# Reading a minibinder interface with a Rufibacter DUF5655 protein

The starting design is an 81-residue helical minibinder that rests its first two helices against the target, a DUF5655 domain-containing protein from Rufibacter. All structures and binding effects here are computed, and only experiments could confirm them.

Target sequence: MWTCPTCTQAFLRANQTHSCLEKTEADFLRGKSDVTIGLYHHFLEQYRTIGDFRIHPSKSMLSLAKNTRFCMIYKLGRNFIDIYIPLSKVYADTLCFHKIGQIGEKQTNHWLRLYEPEDINEEVLHYMRLAYEADAEKGTPSSQGRGSHPNQKKTRP

Starting binder: MSLSELSAFFGLMSMEKYVRNGVENHAEDPEDVRDYLARFEAFDRRVERELNLTEAERRNLAENRRALEAKLRELERRARR

Predicted starting complex, target first:
Amino acid sequence: MWTCPTCTQAFLRANQTHSCLEKTEADFLRGKSDVTIGLYHHFLEQYRTIGDFRIHPSKSMLSLAKNTRFCMIYKLGRNFIDIYIPLSKVYADTLCFHKIGQIGEKQTNHWLRLYEPEDINEEVLHYMRLAYEADAEKGTPSSQGRGSHPNQKKTRP
Amino acid sequence: MSLSELSAFFGLMSMEKYVRNGVENHAEDPEDVRDYLARFEAFDRRVERELNLTEAERRNLAENRRALEAKLRELERRARR
Repeated sequence: MWTCPTCTQAFLRANQTHSCLEKTEADFLRGKSDVTIGLYHHFLEQYRTIGDFRIHPSKSMLSLAKNTRFCMIYKLGRNFIDIYIPLSKVYADTLCFHKIGQIGEKQTNHWLRLYEPEDINEEVLHYMRLAYEADAEKGTPSSQGRGSHPNQKKTRP
Repeated sequence: MSLSELSAFFGLMSMEKYVRNGVENHAEDPEDVRDYLARFEAFDRRVERELNLTEAERRNLAENRRALEAKLRELERRARR
């Protein structure tokens, strides 16, 4: 066992690569109710039907990322989860967002609070897809082109 | 079902959920409830313009609106105490 001299986290192997300031997915789930954990996994499963992504834990929240972070899992509550997605339009006439707030001049956070799996319905999935597709447009570098990335062993399966 | 009918159906379900399951837990701030009610007014105008709701559907909307308004008055009274 090795303890990082900087952050004091313990690891199985000496000098194990990690972020001293970031939590793991397990850290965020620790101590949460079965209902909340189930909602979290259901939300991820539903997003997987839209496309592939990485889970990016940080100090304050879990994010879903592909080219950039397109979805933020802001709060794992006692029997709900809070999520926000940035979108370039403001969807104020839609009641599925319990809160809408500006991030800056070009992006607006749209907040979802999920209590049950069926709260992810066709309307919610539509907005989840919009956020994913907006991110895909940012960084699909030569996805139709030849292999322009010289090192490709970092992406697997 | 048309896209307008689906949007109205999901809006009704979202409002019921907000009233039934979420308002007491995350609507401790009357400003958040006021904002939601304002967006409900826009939703209601769109639905009235684009759909032919049954009397039962209109009654359900009115009941949920009244529940949100009652919750807002409760939150405002608590803030004054």

On binder helix 1, Phe10 lies against target Asn121, Glu122 and Glu123. Binder Lys17 forms salt bridges with target Glu116 and Asp119, and binder Asn21 and His26 meet target Tyr115. On helix 2, binder Tyr36, Arg39, Phe43 and Arg46 follow the target loop from Ala92 to Phe97. This design is the first running best.

## 1. K17I and F43L

Do K17I and F43L compromise binding relative to the running best?

Prediction: Yes, severely. Isoleucine cannot make the salt bridges from binder Lys17 to target Glu116 and Asp119, and leucine offers target Leu95 less surface than binder Phe43 does. Either loss could matter, but the candidate cannot be placed reliably on the target.

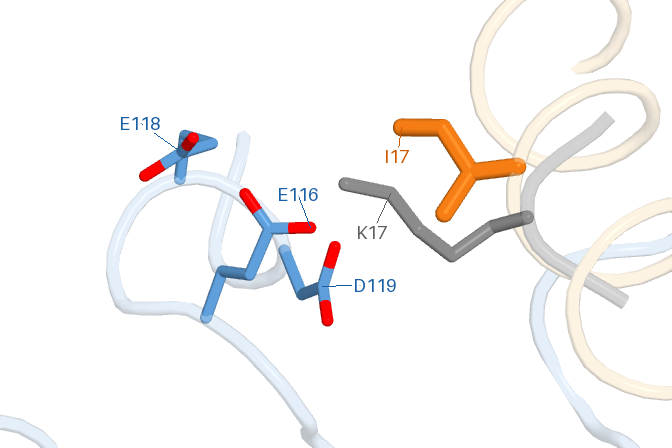
K17I overlaid on the earlier pose, with the old side chain gray, the new one orange, and target Glu116, Glu118 and Asp119 blue. The close-ups each come from a single predicted structure, whose polar contacts are dashed; only those that persist from model to model count as bonds in the text.

## 2. K17L and N21Y

Does the candidate with K17L and N21Y lose affinity for the target?

Prediction: Yes, a great deal. Binder position 17 again loses its charge beside the target's acids, while a bulky ring replaces binder Asn21 against target Tyr115. No dependable pose emerges, so lost charge pairing and crowding are only possible causes.

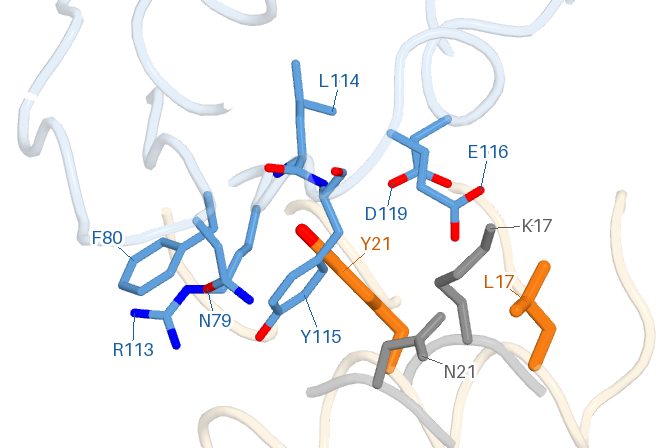
K17L and N21Y overlaid on the earlier pose, near target Arg113, Tyr115, Glu116 and Asp119.

## 3. K17R and R39L

Do K17R and R39L strengthen binding to the target?

Prediction: No, binding gets much weaker, and the pose is uncertain. Binder Arg39 lies against target Ala92 and Ile100 and hydrogen-bonds to the backbone of target Thr94 and Phe97. A leucine side chain cannot supply those bonds. K17R keeps its charge, but its different shape may also contribute.

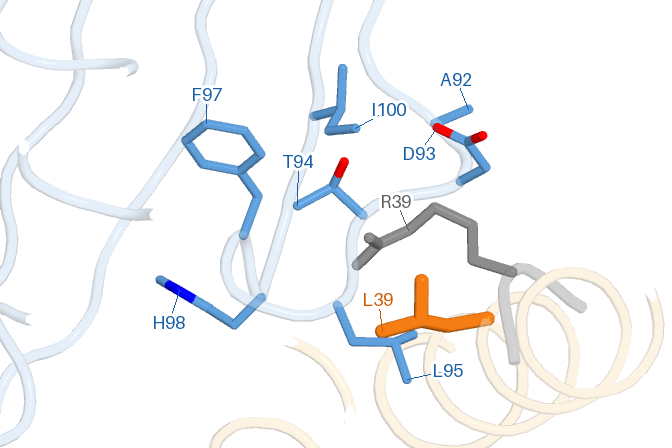
R39L overlaid on the earlier pose, near target Ala92, Thr94, Phe97 and Ile100.

## 4. F10K and H26D

Do F10K and H26D compromise binding?

Prediction: Yes, they weaken it. Charged side chains replace binder Phe10, which covers target Asn121 through Glu123, and binder His26, which leans on target Arg113 and Tyr115. The new charges look complementary, yet no clear binding arrangement results, perhaps because they cannot make up for the rings' packing.

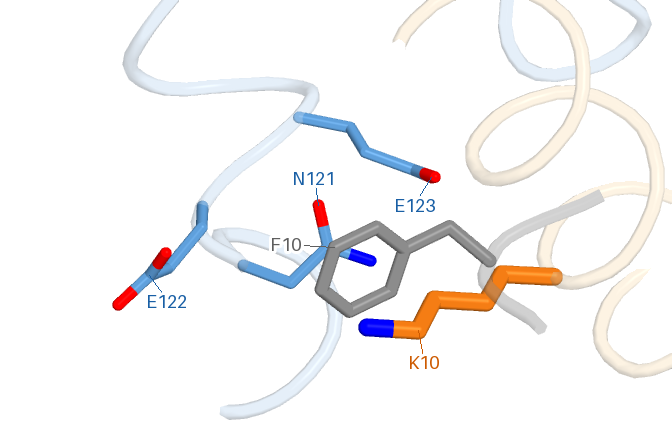
F10K beside target Asn121, Glu122 and Glu123.

## 5. K17R and F40G

Does the candidate with K17R and F40G lose affinity?

Prediction: Yes, affinity is lost. Arginine could in principle still pair with target Glu116 and Asp119, though the new contacts are unresolved. Binder Phe40 only grazes target Leu95, but a flexible glycine there may destabilize helix 2. The starting design remains the running best.

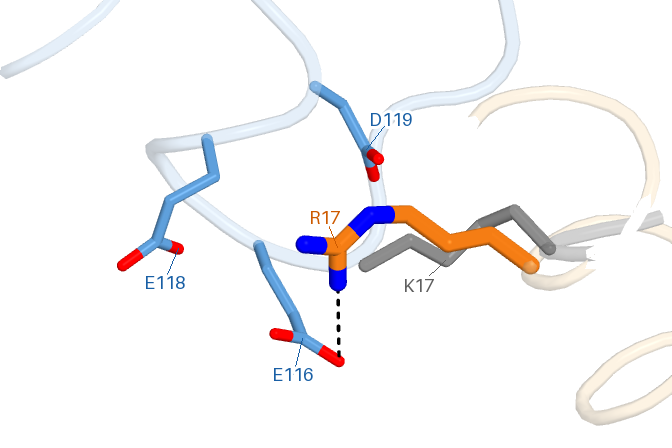
K17R beside target Glu116, Glu118 and Asp119.

## 6. S7L

Does S7L strengthen binding to the target?

Prediction: Yes, greatly, and S7L is carried forward. Binder Ser7 only brushes target Glu123, and the leucine makes no lasting contact, so local contacts do not explain the gain. The binder shifts: its Asn25 gains a hydrogen bond to target Tyr115, while its Phe10, Ser14 and Lys17 lose packing against target Glu123, Leu95 and Asp119, respectively. Leucine favors helices more than serine does and may steady helix 1.

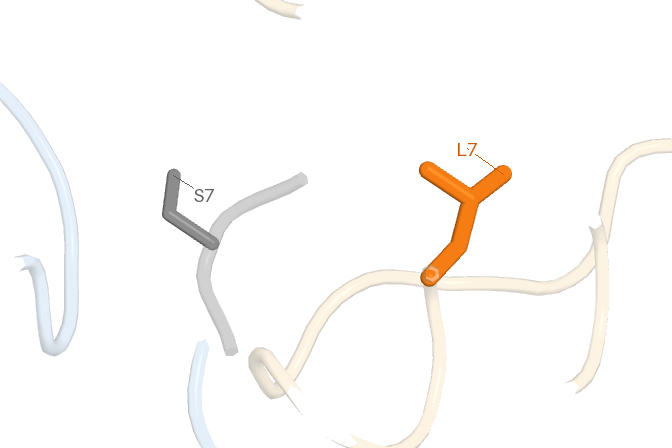
S7L with the old binder overlaid on the new pose and no target residue near enough to draw.

## 7. L51V

Does L51V compromise binding relative to the running best?

Prediction: Yes, it does. Leu51, in a binder loop, has only a glancing contact with target Arg156, and valine has no persistent one. The pose moves, restoring some starting contacts, including binder Phe10 against target Glu123. These changes leave the loss unexplained, though packing within the binder may suffer.

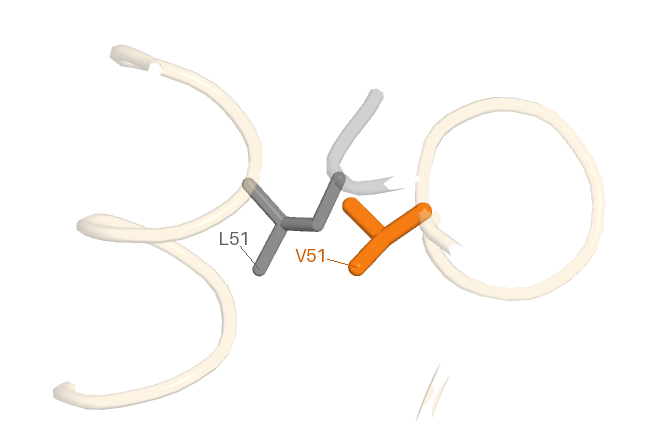
L51V, with no target residue near enough to draw.

## 8. E24Q and F40D

Does the candidate with E24Q and F40D lose affinity?

Prediction: Yes, heavily, and it has no trustworthy pose. Binder Glu24 has no regular partner on the target, whereas binder Phe40 rests on target Leu95 in the running best. Putting a charged aspartate beside that nonpolar side chain seems the likelier cause, although the mutations are not tested separately.

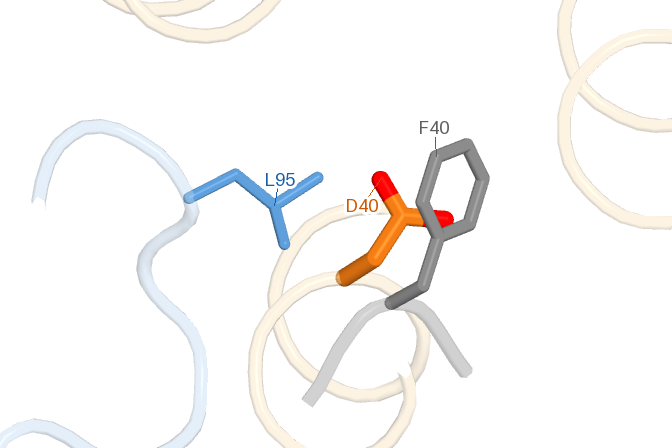
F40D overlaid on the earlier pose, beside target Leu95.

## 9. L6Y and E57Y

Do L6Y and E57Y strengthen binding?

Prediction: No, binding gets far weaker. In the running best, target Arg156 touches binder Leu6 and forms a salt bridge with Glu57 on binder helix 3. The new Tyr6 lies against target Glu122 instead, and Tyr57 finds no stable partner. Losing the hold on target Arg156 may account for the drop.

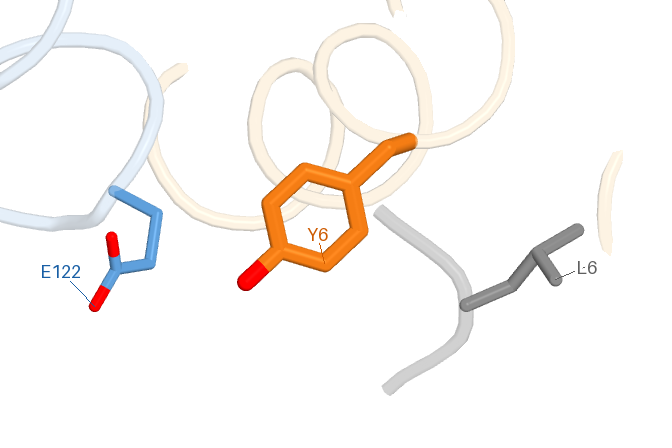
L6Y beside target Glu122, with the old binder overlaid on the new pose.

## 10. L6Y and Y18R

Do L6Y and Y18R compromise binding?

Prediction: Yes, severely, leaving the binder's placement in doubt. Binder Tyr18 covers target Leu95 and Cys96 and hydrogen-bonds to target Glu123. Arginine can donate hydrogen bonds but probably suits the nonpolar surface less well. L6Y, which alters a contact with target Arg156, also appears in the previous candidate and may share the blame.

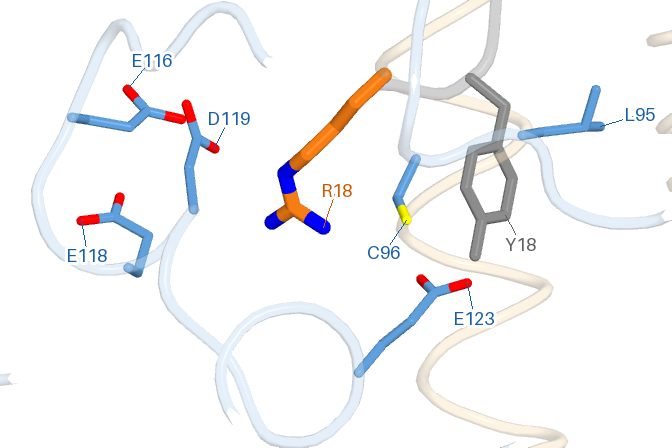
Y18R overlaid on the earlier pose, near target Leu95, Cys96, Asp119 and Glu123.

## 11. F10V and N21R

Does the candidate with F10V and N21R lose affinity?

Prediction: No, it gains affinity, and both mutations join the running best. The pose shifts, and binder position 10 moves from target Lys154 and Arg156 to target Asn121 and Glu123. Binder Asn21 touches target His98 and bonds to the backbone of target Leu95 and Cys96; its arginine replacement lies along target Tyr115 and forms salt bridges with Glu116 and Asp119. Binder Tyr18 also gains a hydrogen bond to target Asn121. Added charge pairing plausibly helps, though neither mutation is isolated.

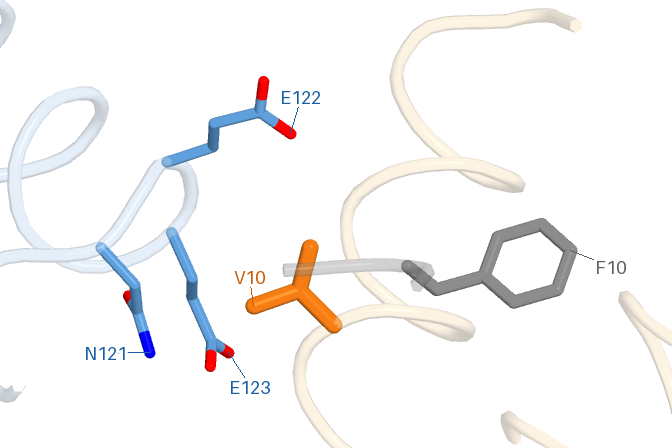
F10V near target Asn121, Glu122 and Glu123, with the old binder overlaid on the new pose.

## 12. F43R

Does F43R strengthen binding to the target?

Prediction: No, binding gets much weaker. Binder Phe43 presses its ring against target Leu95, and with arginine there the binder finds no convincing fit. This single mutation suggests that the position needs a nonpolar surface, even with the acidic target Asp93 nearby.

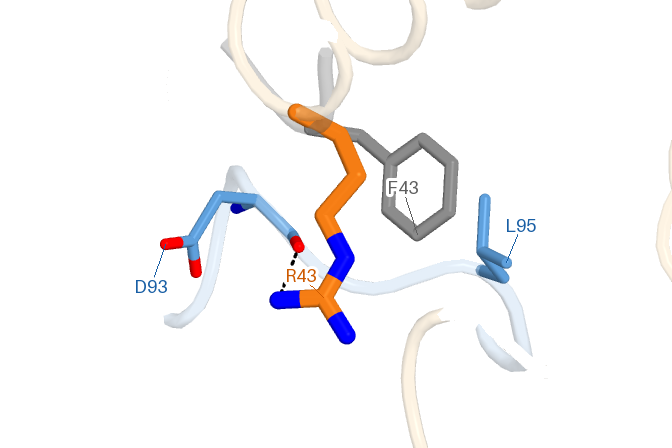
F43R beside target Asp93 and Leu95.

## 13. F40V and F43V

Do F40V and F43V compromise binding relative to the running best?

Prediction: Yes, by a wide margin. Both binder valines still touch target Leu95, as the phenylalanines do, and Val43 also meets target Asp93 and Thr94. Contact alone therefore does not explain the result. Valine is smaller and less suited to helices, so it may bury less surface or loosen helix 2.

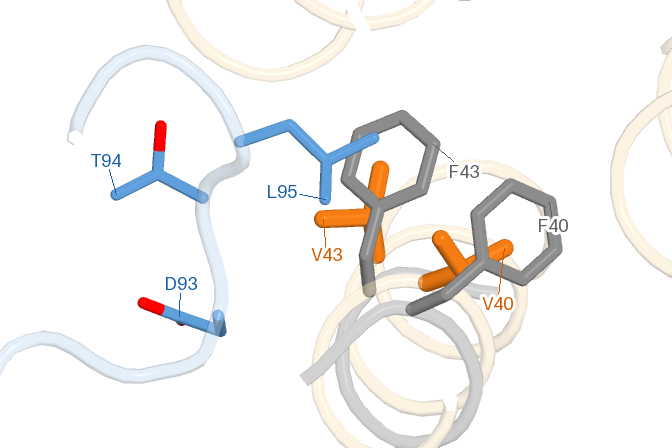
F40V and F43V beside target Asp93, Thr94 and Leu95.

## 14. F43N and R46A

Does the candidate with F43N and R46A lose affinity?

Prediction: Yes, a great deal. Binder Asn43 stays against target Leu95 and adds a hydrogen bond to the backbone of target Asp93. Binder Ala46 still touches that aspartate but lacks the arginine's bond to its backbone and the salt bridges to target Asp93 and Glu123. Binder Arg39 also loses its bond to the backbone of target His98. The new hydrogen bond apparently cannot repay the lost ring and charge.

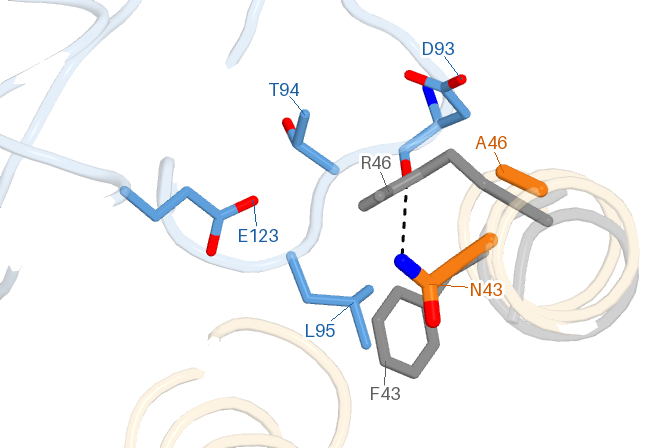
F43N and R46A near target Asp93, Thr94, Leu95 and Glu123.

## 15. R21I and A42Y

Do R21I and A42Y strengthen binding?

Prediction: No, they weaken it sharply. Isoleucine removes the salt bridges from binder Arg21 to target Glu116 and Asp119, and tyrosine may be too large where binder Ala42 sits against target Asp93. With no reliable pose, both explanations remain tentative.

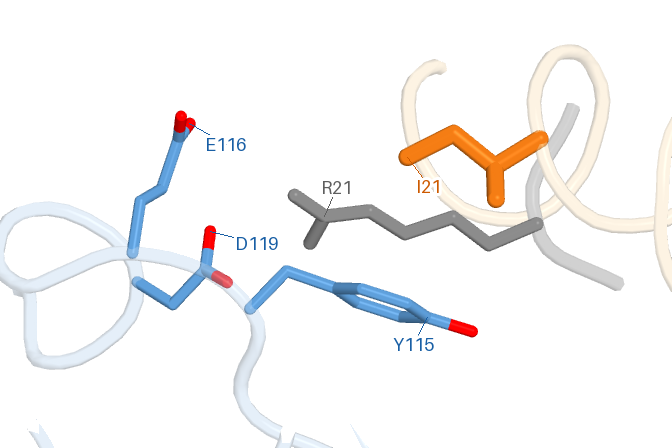
R21I overlaid on the earlier pose, near target Tyr115, Glu116 and Asp119.

## 16. L6H and S14K

Do L6H and S14K compromise binding?

Prediction: No, the candidate roughly matches the running best, which stays unchanged. Binder His6 keeps leucine's contact with target Glu122 and adds a hydrogen bond, while binder Lys14, like serine, only skims target Asn121. Binder Arg39 gains contact with target Phe97 but loses its bond to the His98 backbone, and binder Met15 leaves target Leu95. Gains and losses may cancel.

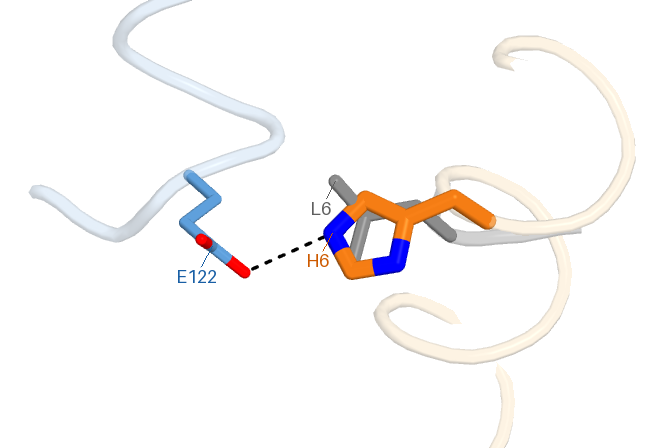
L6H beside target Glu122.

## 17. N25V and R46Y

Does the candidate with N25V and R46Y lose affinity?

Prediction: Yes, the loss is large, and the pose is unresolved. Valine cannot reproduce the hydrogen bonds from binder Asn25 to target Arg113 and Tyr115. Tyrosine lacks the charge that pairs binder Arg46 with target Asp93 and Glu123. Either missing set of polar contacts could be responsible.

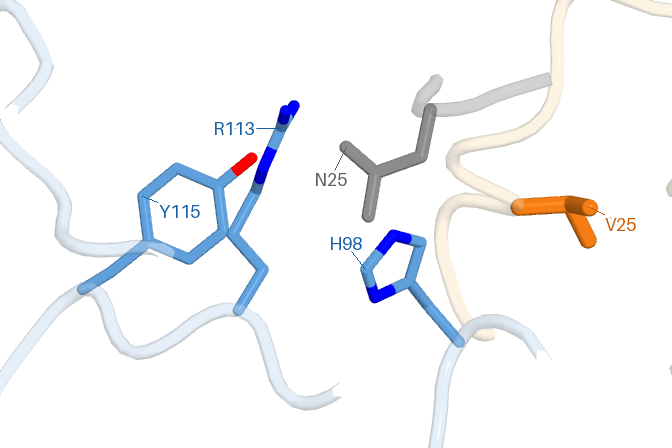
N25V overlaid on the earlier pose, near target His98, Arg113 and Tyr115.

## 18. S14N and G22F

Do S14N and G22F strengthen binding to the target?

Prediction: Yes, they strengthen it, and both are carried forward. Binder Asn14 only brushes target Asn121, as serine does. Binder Phe22 lightly meets target His98, where glycine has no lasting contact, and binder His26 gains packing against target Arg113. These modest changes explain little, but replacing glycine may stiffen helix 1. Neither mutation can be credited alone.

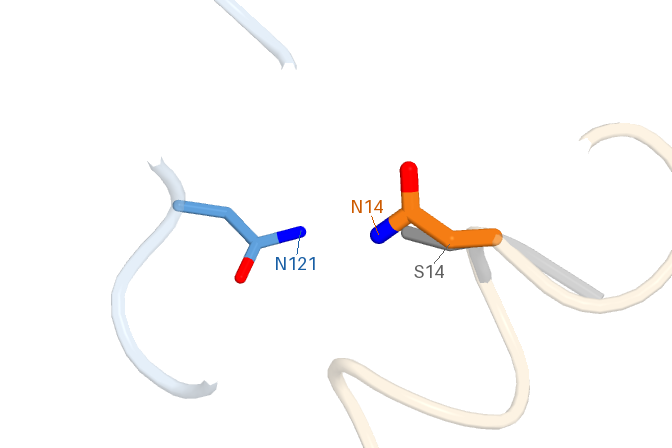
S14N beside target Asn121.

## 19. L7Q and G11R

Do L7Q and G11R compromise binding relative to the running best?

Prediction: Yes, they do. Binder Leu7 by now rests on target Glu123 and His126, contacts that glutamine gives up. Binder Arg11 forms a salt bridge with target Glu123, which glycine hardly reaches. However, binder Val10 loses contact with that glutamate, binder Lys17 loses its salt bridge to target Glu116, and binder Arg46 loses its bond to the backbone of target Asp93. The losses appear to outweigh the new pairing.

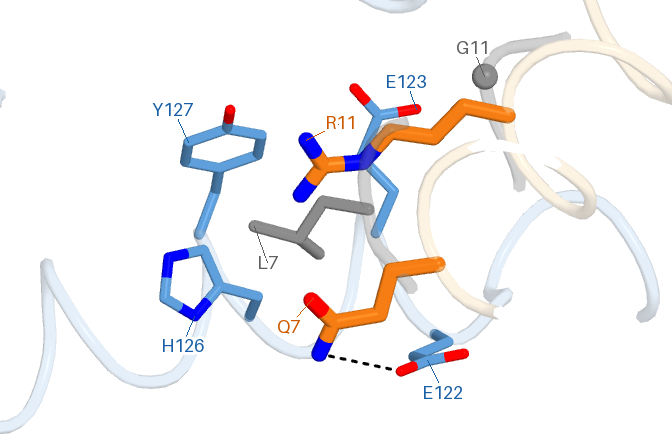
L7Q and G11R near target Glu122, Glu123, His126 and Tyr127.

## The overall best design

Candidate 18 is the overall best. It carries S7L, F10V, S14N, N21R and G22F, has a confidently modelled interface, and is predicted to bind far better than the start.

Final binder: MSLSELLAFVGLMNMEKYVRRFVENHAEDPEDVRDYLARFEAFDRRVERELNLTEAERRNLAENRRALEAKLRELERRARR

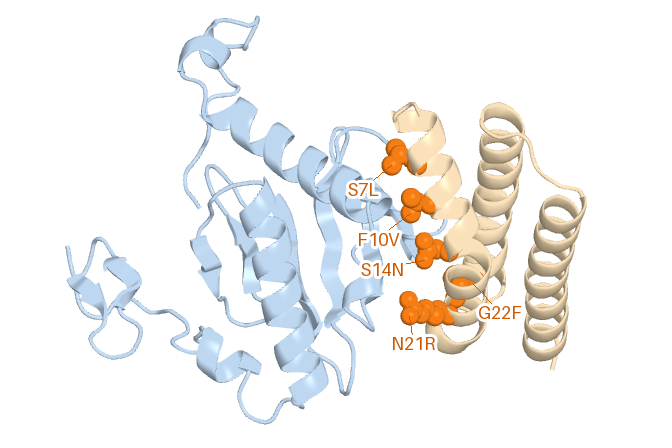
The whole final complex, with the target pale blue, the binder pale orange, and side chains that differ from the start as orange spheres.

## What this target wants from a binder

The predictions favor generous nonpolar cover for target Leu95, supplied by binder Met15, Tyr18, Tyr36, Phe40 and Phe43. The evidence is most direct for Phe43, where arginine alone causes a large predicted loss. Candidates with smaller or polar residues at binder position 40 or 43 also fare worse, though each carries a second mutation.

Around that patch, they favor positive side chains facing the target's acids: binder Lys17 and Arg21 toward target Glu116 and Asp119, and binder Arg46 toward target Asp93. They also favor keeping binder Arg39 bonded to the target backbone and binder Asn25 bonded to target Tyr115. This support comes from paired mutations, so each residue's share is uncertain.

Elsewhere on helix 1, the predictions favor leucine at binder position 7, beside target Glu123 and His126 in the final pose, along with Val10, Asn14 and Phe22 in the combinations tested. They argue against shrinking the rings around target Leu95, neutralizing the binder's basic contact residues, or adding a salt bridge or hydrogen bond at the expense of existing packing.